# Nanobody design against a PEGA domain protein

The site on this PEGA domain protein from Candidatus Brocadiales posed a problem of mixed chemistry. Isoleucines and tyrosines lay among serines, glutamines and aspartates, across strands and flanking loops, so a binder had to cover nonpolar surface without stranding polar groups. All structures and outcomes described here came from a model's predictions, and none from experiment.

Target sequence: MGDFGSIIQDSSKIQEETITVEIISNPLGANIEVNNDYIGKTPCTVSLPANYKGEFTRDTIVQALPVIGGQYSQQKSFIGGYDHDYIVNDVIPKRIFFDMNLQPVQPDINVDIDE

Starting nanobody: QVQLQESGGGLVQAGGSLRLSCAASGSSFSILIMGWYRQAPGKEREFVAGILRSGLAVYADSVKGRFTISRDNAKNTVYLQMNSLKPEDTAVYYCAVKTTPSGGVPLGSPSAYDYWGQGTQVTVSS

The predicted pose of the binder on its target:
């Protein structure tokens, strides 16, 4: 079996590069959405389109929705799909962790303390 | 370097609506992320909504379904349409922006944003 040659010749869909991302939470069991599409409950994986540098090919929001009362949705955002030299796309991480115990109230109130 | 100016706050009856605006000026970099925070008297500042350059948005659970964030990239302006307002929405509303990428920064973290506005007061009377 010619592994590399066969992959290249195998159908019109061989041009897509993907990176598999592990998604974990504490506690486990959070419902994961990527750009509002349901993926599964943590721990889960998702394969995301990537460019040749391993970067996001479009803006991407990963949300973790709680299943336990008293917890709040968590999210991480990633910049992707820009091809300008002065804009740096985010690299797709191998693993994303959500702490579902974080509160929506943020204790850091001095956002400009040391410019 | 970047300057943010919120507008559109005011006094409104419960059940009413307001539209906030925040214009960003002075940036030589693209504005990648824009968001809104609020701070009620005696409470800590909390995330309301955030929006990416593509228009993808996230909301705090407390406002989902009532508030809509949007942006006009040509004007570097973010908007917050606030419907079905409640007395609990009374707060100073701050806009914030990020001009540099960072891997997976939560939109709800204040440290995610590089620049902050001075705030606009929203008061919802019962």
């Amino acid at each position: 079996m010619g592994d590399f040659g066969s992959i290249i010749q195998d159908s019109s869909k061989i041009q897509e590069e993907t990176i598999t991302v592990e998604i974990i939470s504490n506690p486990l069991g959070a419902n994961i959405e990527v750009n509002n599409d349901y993926i599964g409950k943590t721990p889960c994986t998702v394969s995301l389109p990537a460019n040749y540098k391993g970067e996001f090919t479009r803006d991407t929001i990963v949300q973790a929705l709680p299943v336990i009362g008293g917890q709040y949705s968590q999210q991480k955002s990633f910049i992707g799909g820009y091809d300008h030299d002065y804009i740096v796309n985010d690299v797709i991480p191998k693993r994303i962790f959500f702490d579902m115990n974080l509160q929506p109230v943020q204790p850091d109130i001095n956002v400009d303390i040391d410019e | 370097q970047v300057q943010l100016q919120e507008s559109g706050g005011g006094l409104v009856q419960a059940g009413g609506s307001l539209r906030l605006s925040c214009a960003a000026s002075g940036s030589s970099f693209s504005i990648l992320i824009m968001g809104w925070y609020r701070q009620a008297p005696g409470k800590e500042r909390e995330f309301v909504a955030g929006i990416l350059r593509s228009g993808l948005a996230v909301y705090a659970d407390s406002v989902k379904g009532r508030f809509t964030i949007s942006r006009d990239n040509a004007k570097n302006t973010v908007y917050l349409q606030m419907n079905s307002l409640k007395p609990e929405d009374t707060a100073v509303y701050y806009c914030a922006v990020k001009t540099t990428p960072s891997g997976g920064v939560p939109l709800g973290s204040p440290s995610a944003y590089d620049y902050w506005g001075q705030g606009t007061q929203v008061t919802v009377s019962s």

Residues were numbered sequentially along each chain, without an antibody numbering scheme. Every edit was made in the binder, and each step was compared with the current lead, initially the starting nanobody.

## The strand face and its margins

Step 1, V58->A in CDR2, was predicted to strengthen binding. The valine had rested against target I61, Q63 and Q75, whereas alanine touched only I61. A gain with less contact suggested that a branched side chain fitted poorly beside the two polar glutamines. The variant became the current lead.

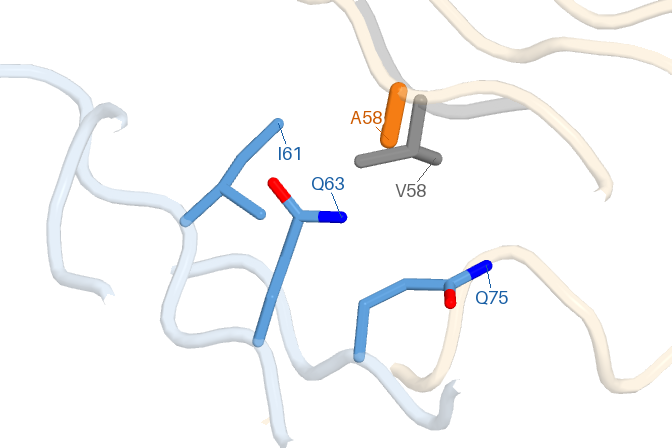
V58->A near target I61, Q63 and Q75, with the old side chain in gray, the new one in orange and target residues in blue. Here and below, any dashes link polar atoms that lie close in one sampled model; the text counts only contacts that most of the models share.

Step 2, S30->K/L52->M/V105->G, ranked higher. In CDR1, serine had only grazed target Y86 and I87, while the longer lysine lay against I87. In CDR2, methionine covered the same target residues as leucine: D59, I61, S77 and I79. In CDR3, glycine preserved valine's hydrogen bonding to target S77, which ran through the backbone and needed no side chain. Binder G104 also gained a backbone hydrogen bond to target D90. No edit could be credited alone, and all three were carried forward.

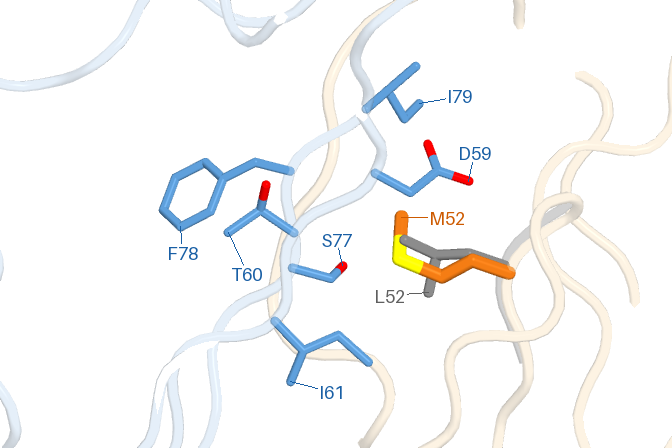
L52->M with target D59, T60, I61, S77, F78 and I79.

Step 3, K98->R in CDR3, gave a predicted gain. Lysine had brushed target I79, and arginine made no persistent contact with the target. Elsewhere, binder K30 met target H84 and binder A58 met target Q75, while binder G104 lost its bond to target D90 and binder G105 its backbone pairing with target S77. The contacts did not explain the gain, although an indirect effect on CDR3 shape was possible. R98 joined the current lead.

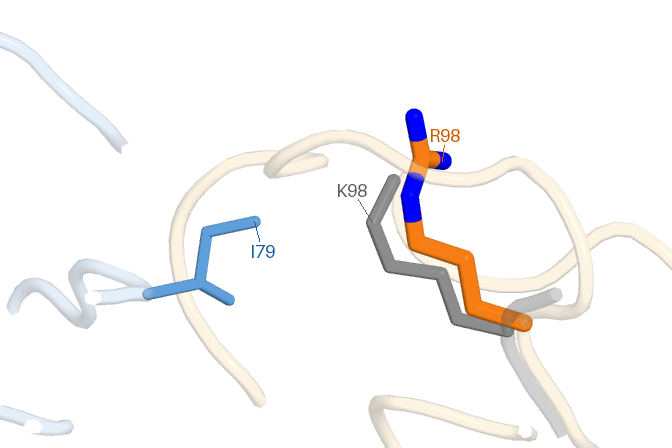
K98->R with target I79.

Step 4, L107->F in CDR3, was predicted to weaken binding. Leucine had lain across target I61 and S77 and hydrogen-bonded to Q75 through its backbone. Phenylalanine contacted all three, but the binder's framework residues D61 and K64 lost contacts with target S73. The rigid ring may have been accommodated at the expense of that edge of the interface. L107 was retained.

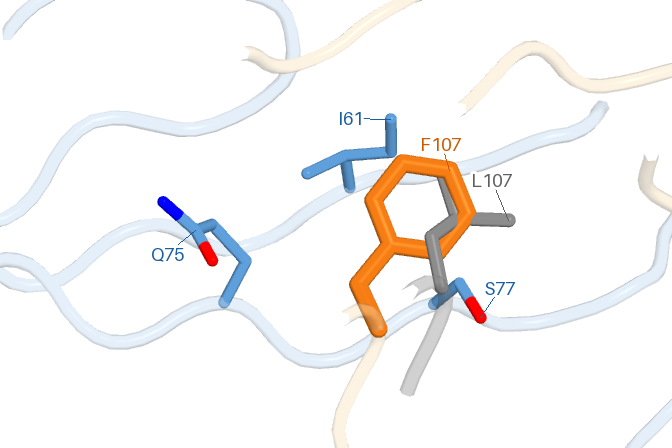
L107->F with target I61, Q75 and S77.

## The D59 patch and the CDR3 loop

Step 5, S54->T/L56->Q/S109->R, produced a large predicted loss. In CDR2, threonine kept serine's hydrogen bonds to target D59 but not its close packing. Glutamine bonded to the D59 backbone and gave up leucine's contact with target T60. In CDR3, arginine only skimmed target Q106, where serine had made no lasting contact. Binder P101 also lost its hold on target Y86 and V88. The loss could not be assigned to one edit, and none was kept.

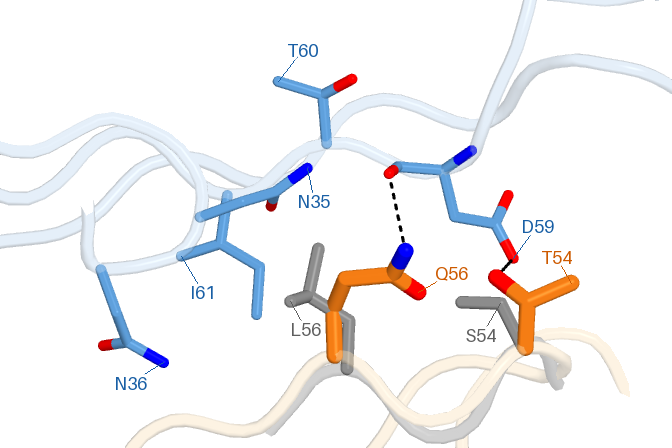
L56->Q and S54->T with target N35, N36, D59, T60 and I61.

Step 6, G105->Y, ranked far lower. The backbone hydrogen bond to target S77 remained and backbone pairing with it returned, but the tyrosine ring found no partner. Meanwhile, binder F29, K30 and A58 lost contact with target Y86, H84 and Q75, respectively. Since both valine and glycine had served here in leads, the bulky ring may have disturbed the seating of the loops. Glycine stayed.

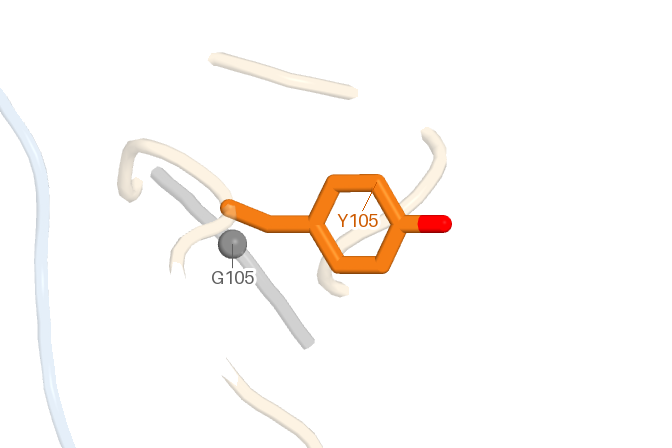
G105->Y, with no target residue near enough to be drawn.

With step 7, P101->I in CDR3, the nanobody was predicted to bind much more weakly. Proline had nestled against target Y86 and I87 and formed a backbone hydrogen bond with V88. Isoleucine touched I87 and V88 but lost both Y86 and that bond, and the binder moved on the target. Proline restricts its own backbone, so it probably held the loop in a shape that an equally nonpolar but less constrained residue could not. The edit was dropped.

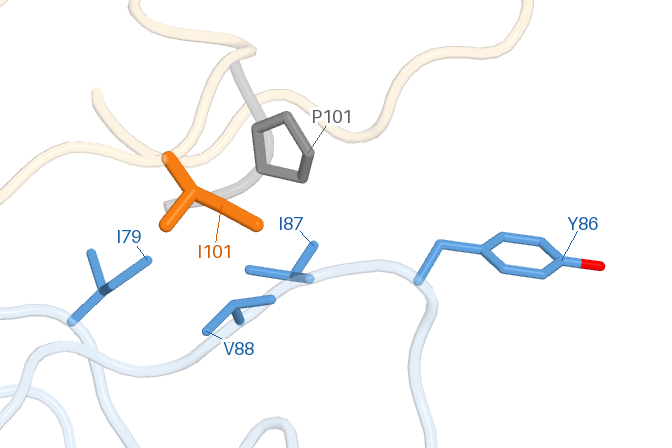
P101->I with target I79, Y86, I87 and V88, the old binder superimposed on the new pose.

Step 8, L56->N, gave a predicted loss. Leucine had spanned target N35, D59, T60 and I61. Asparagine hydrogen-bonded to N35 and the D59 backbone and still touched I61, but, like glutamine earlier, it lost T60. Polar groups must shed water to form such bonds, which may have made them a poor exchange for leucine's broad nonpolar cover. The current lead kept L56.

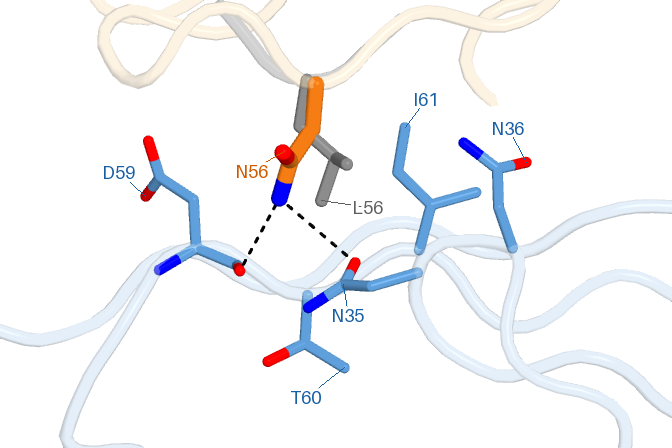
L56->N with target N35, N36, D59, T60 and I61.

## Around I79 and the CDR2 footprint

Step 9, L32->S in CDR1, was predicted to weaken binding greatly. Leucine had bridged target I79 and Y82, whereas serine reached only I79. Binder P101 also lost its backbone bond to target V88. A short, polar side chain was probably unable to cover this hydrophobic pair, and the edit was discarded.

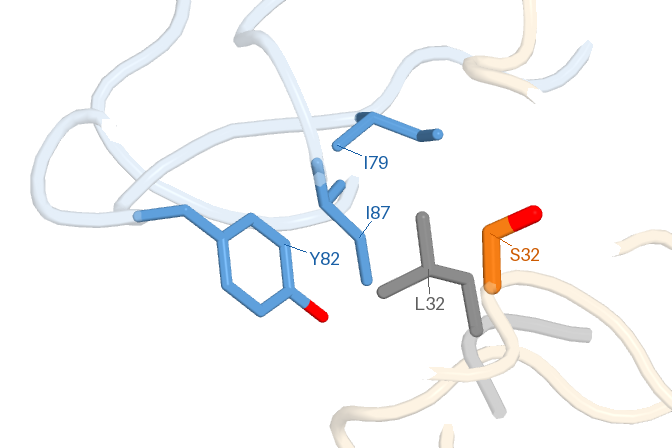
L32->S with target I79, Y82 and I87.

Step 10, S54->K, ranked much lower. Serine had sat snugly against target D59, bonding through both its backbone and its hydroxyl. Lysine kept the backbone bond, but instead of pairing with the aspartate it extended to target Y82 and the G81 backbone. The binder repositioned, and its CDR1 lost contacts with target Y82, H84 and Y86. The side chain appeared too long to replace serine's short-range bond, and S54 remained.

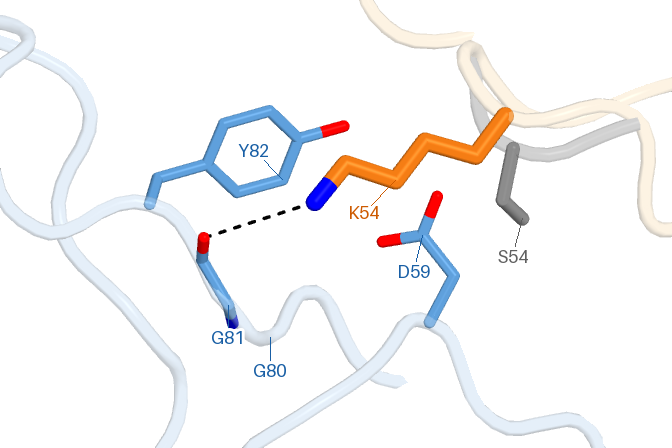
S54->K with target D59, G80, G81 and Y82.

Step 11, M52->F/L107->E/P110->F, brought a large predicted loss. In the current lead, methionine reached target F78 as well as D59, I61, S77 and I79, and phenylalanine exchanged F78 for T60. Glutamate at 107 lost leucine's steady contacts with target I61, Q75 and S77, and phenylalanine at 110 lost proline's contact with target Q106. The binder settled in a different position. Placing a charge beside target I61 was a plausible cost, though no variant isolated it. None of the edits was adopted.

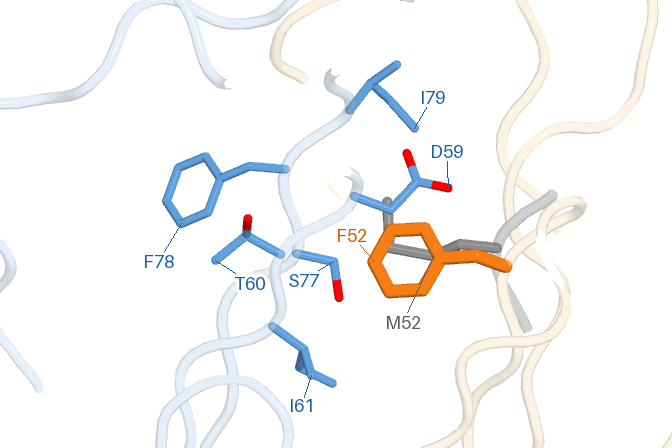
M52->F with target D59, T60, I61, S77, F78 and I79.

After step 12, A58->H, predicted binding was far weaker. Alanine had touched target Q75, and histidine added Q63, which the original valine had also contacted. Across the interface, binder P101 lost its contacts with target Y86, I87 and V88. With alanine ranking above both larger residues, the likely reading was that bulk here hindered the fit elsewhere. A58 was kept.

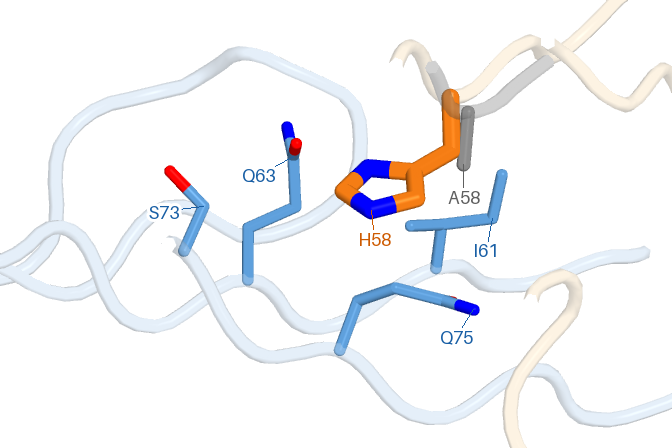
A58->H with target I61, Q63, S73 and Q75.

## The H84 loop and the CDR2 tip

Step 13, K30->Q, ranked lower. Lysine had rested against target H84, while glutamine lay against I87 instead. Binder P101 lost its own contact with I87 and its backbone bond to target V88. This isolated edit favored lysine over glutamine, perhaps for its reach or charge, although no salt bridge was modelled. The current lead was unchanged.

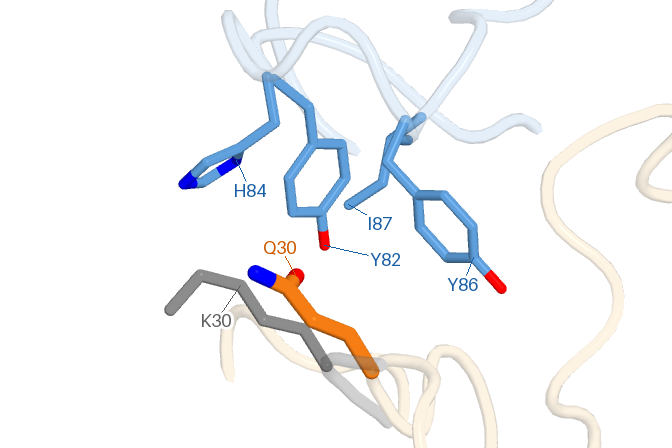
K30->Q with target Y82, H84, Y86 and I87.

Step 14, L32->F/S54->A/L56->H, was predicted to bind more weakly. Phenylalanine kept leucine's contacts with target I79 and Y82 and added I87. Alanine stayed close to target D59 and kept the backbone bond, but had no hydroxyl to offer. Histidine covered target N35, D59 and I61 but missed T60. The binder's placement changed, and its P101 lost target Y86 and V88. The individual effects could not be separated, and the set was not retained.

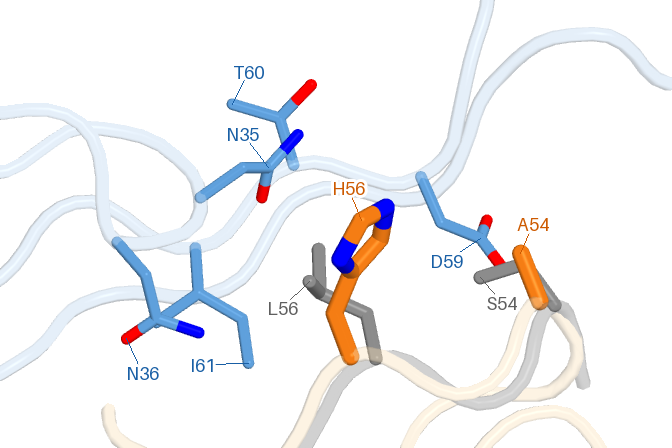
L56->H and S54->A with target N35, N36, D59, T60 and I61.

Step 15, M52->S/R53->F/L56->W, ranked far below the current lead. The variant could not be placed reliably on the target, so its contacts were unknown. The edits had shortened the methionine that spanned the strands, replaced the arginine beside target Y82 and enlarged the leucine over target T60 and I61. Together they may have spoiled the shape of CDR2, and all were set aside.

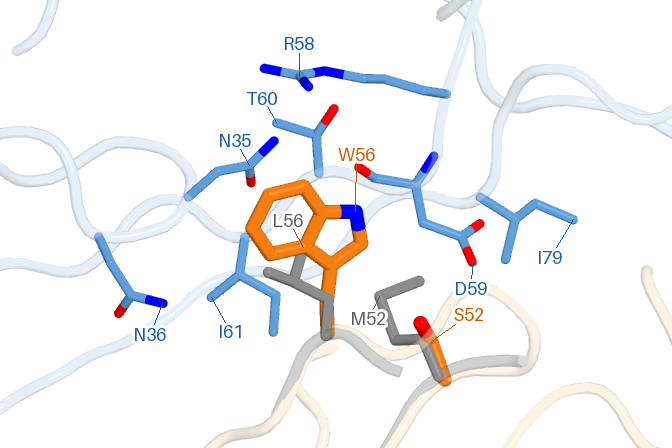
L56->W and M52->S with target N35, N36, R58, D59, T60, I61 and I79, the variant superimposed on the earlier design's pose.

Step 16, S54->R, was predicted to weaken binding sharply. Arginine formed a salt bridge with target D85 and kept the backbone bond to D59, but gave up serine's side-chain bond and packing there. As with lysine, the binder moved and CDR1 lost target Y82, H84 and Y86. The new charge pair apparently did not compensate, and serine was retained.

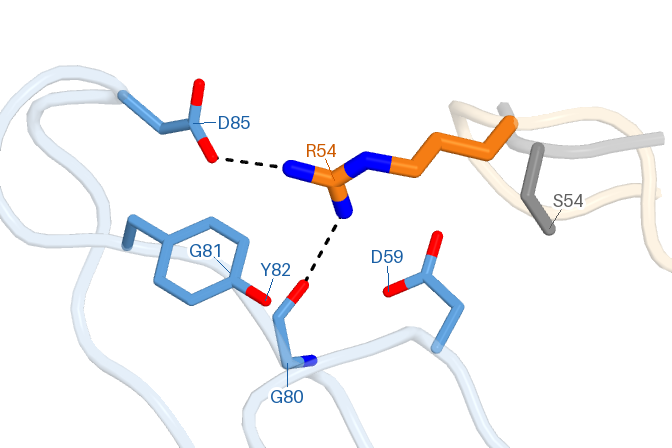
S54->R with target D59, G80, G81, Y82 and D85.

## The assembled interface

The best design was the lead established in step 3, carrying S30->K/L52->M/V58->A/K98->R/V105->G. It ranked far higher than the starting nanobody, and its interface was predicted with confidence.

Final nanobody: QVQLQESGGGLVQAGGSLRLSCAASGSSFKILIMGWYRQAPGKEREFVAGIMRSGLAAYADSVKGRFTISRDNAKNTVYLQMNSLKPEDTAVYYCAVRTTPSGGGPLGSPSAYDYWGQGTQVTVSS

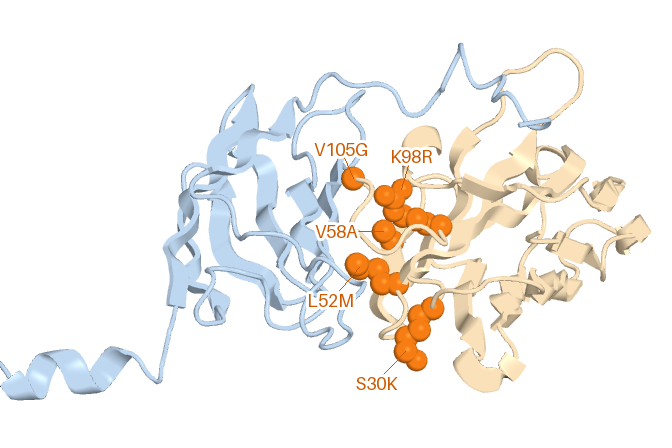
The whole final complex, with the target in pale blue, the binder in pale orange and side chains that differ from the start as orange spheres.

## What the target wanted from a binder

The predictions favored a close-fitting CDR2, with a small hydroxyl at binder position 54 for target D59, leucine at 56 over target T60 and I61, and a small alanine at 58 beside target Q75. Flexible, nonpolar methionine at 52 spanned the strands, although its advantage over leucine was never isolated.

On the target loop running from I79 to V88, the predictions favored binder L32 against I79 and Y82, lysine at 30 beside H84, and proline at 101 against Y86 and I87 with a backbone bond to V88. The rest of CDR3 was best served by no bulky ring at 105, where the backbone bonded to target S77, by leucine at 107 against target I61, and by arginine at 98 for reasons that remained unclear. Framework D61 and K64 completed the interface at target S73.

The predictions argued against long basic side chains at binder position 54, polar replacements at 32 or 56, aromatic rings at 58, 105 or 107, and removal of P101. An added hydrogen bond or salt bridge was no assurance of a predicted gain, particularly when the CDR1 or P101 contacts were lost with it.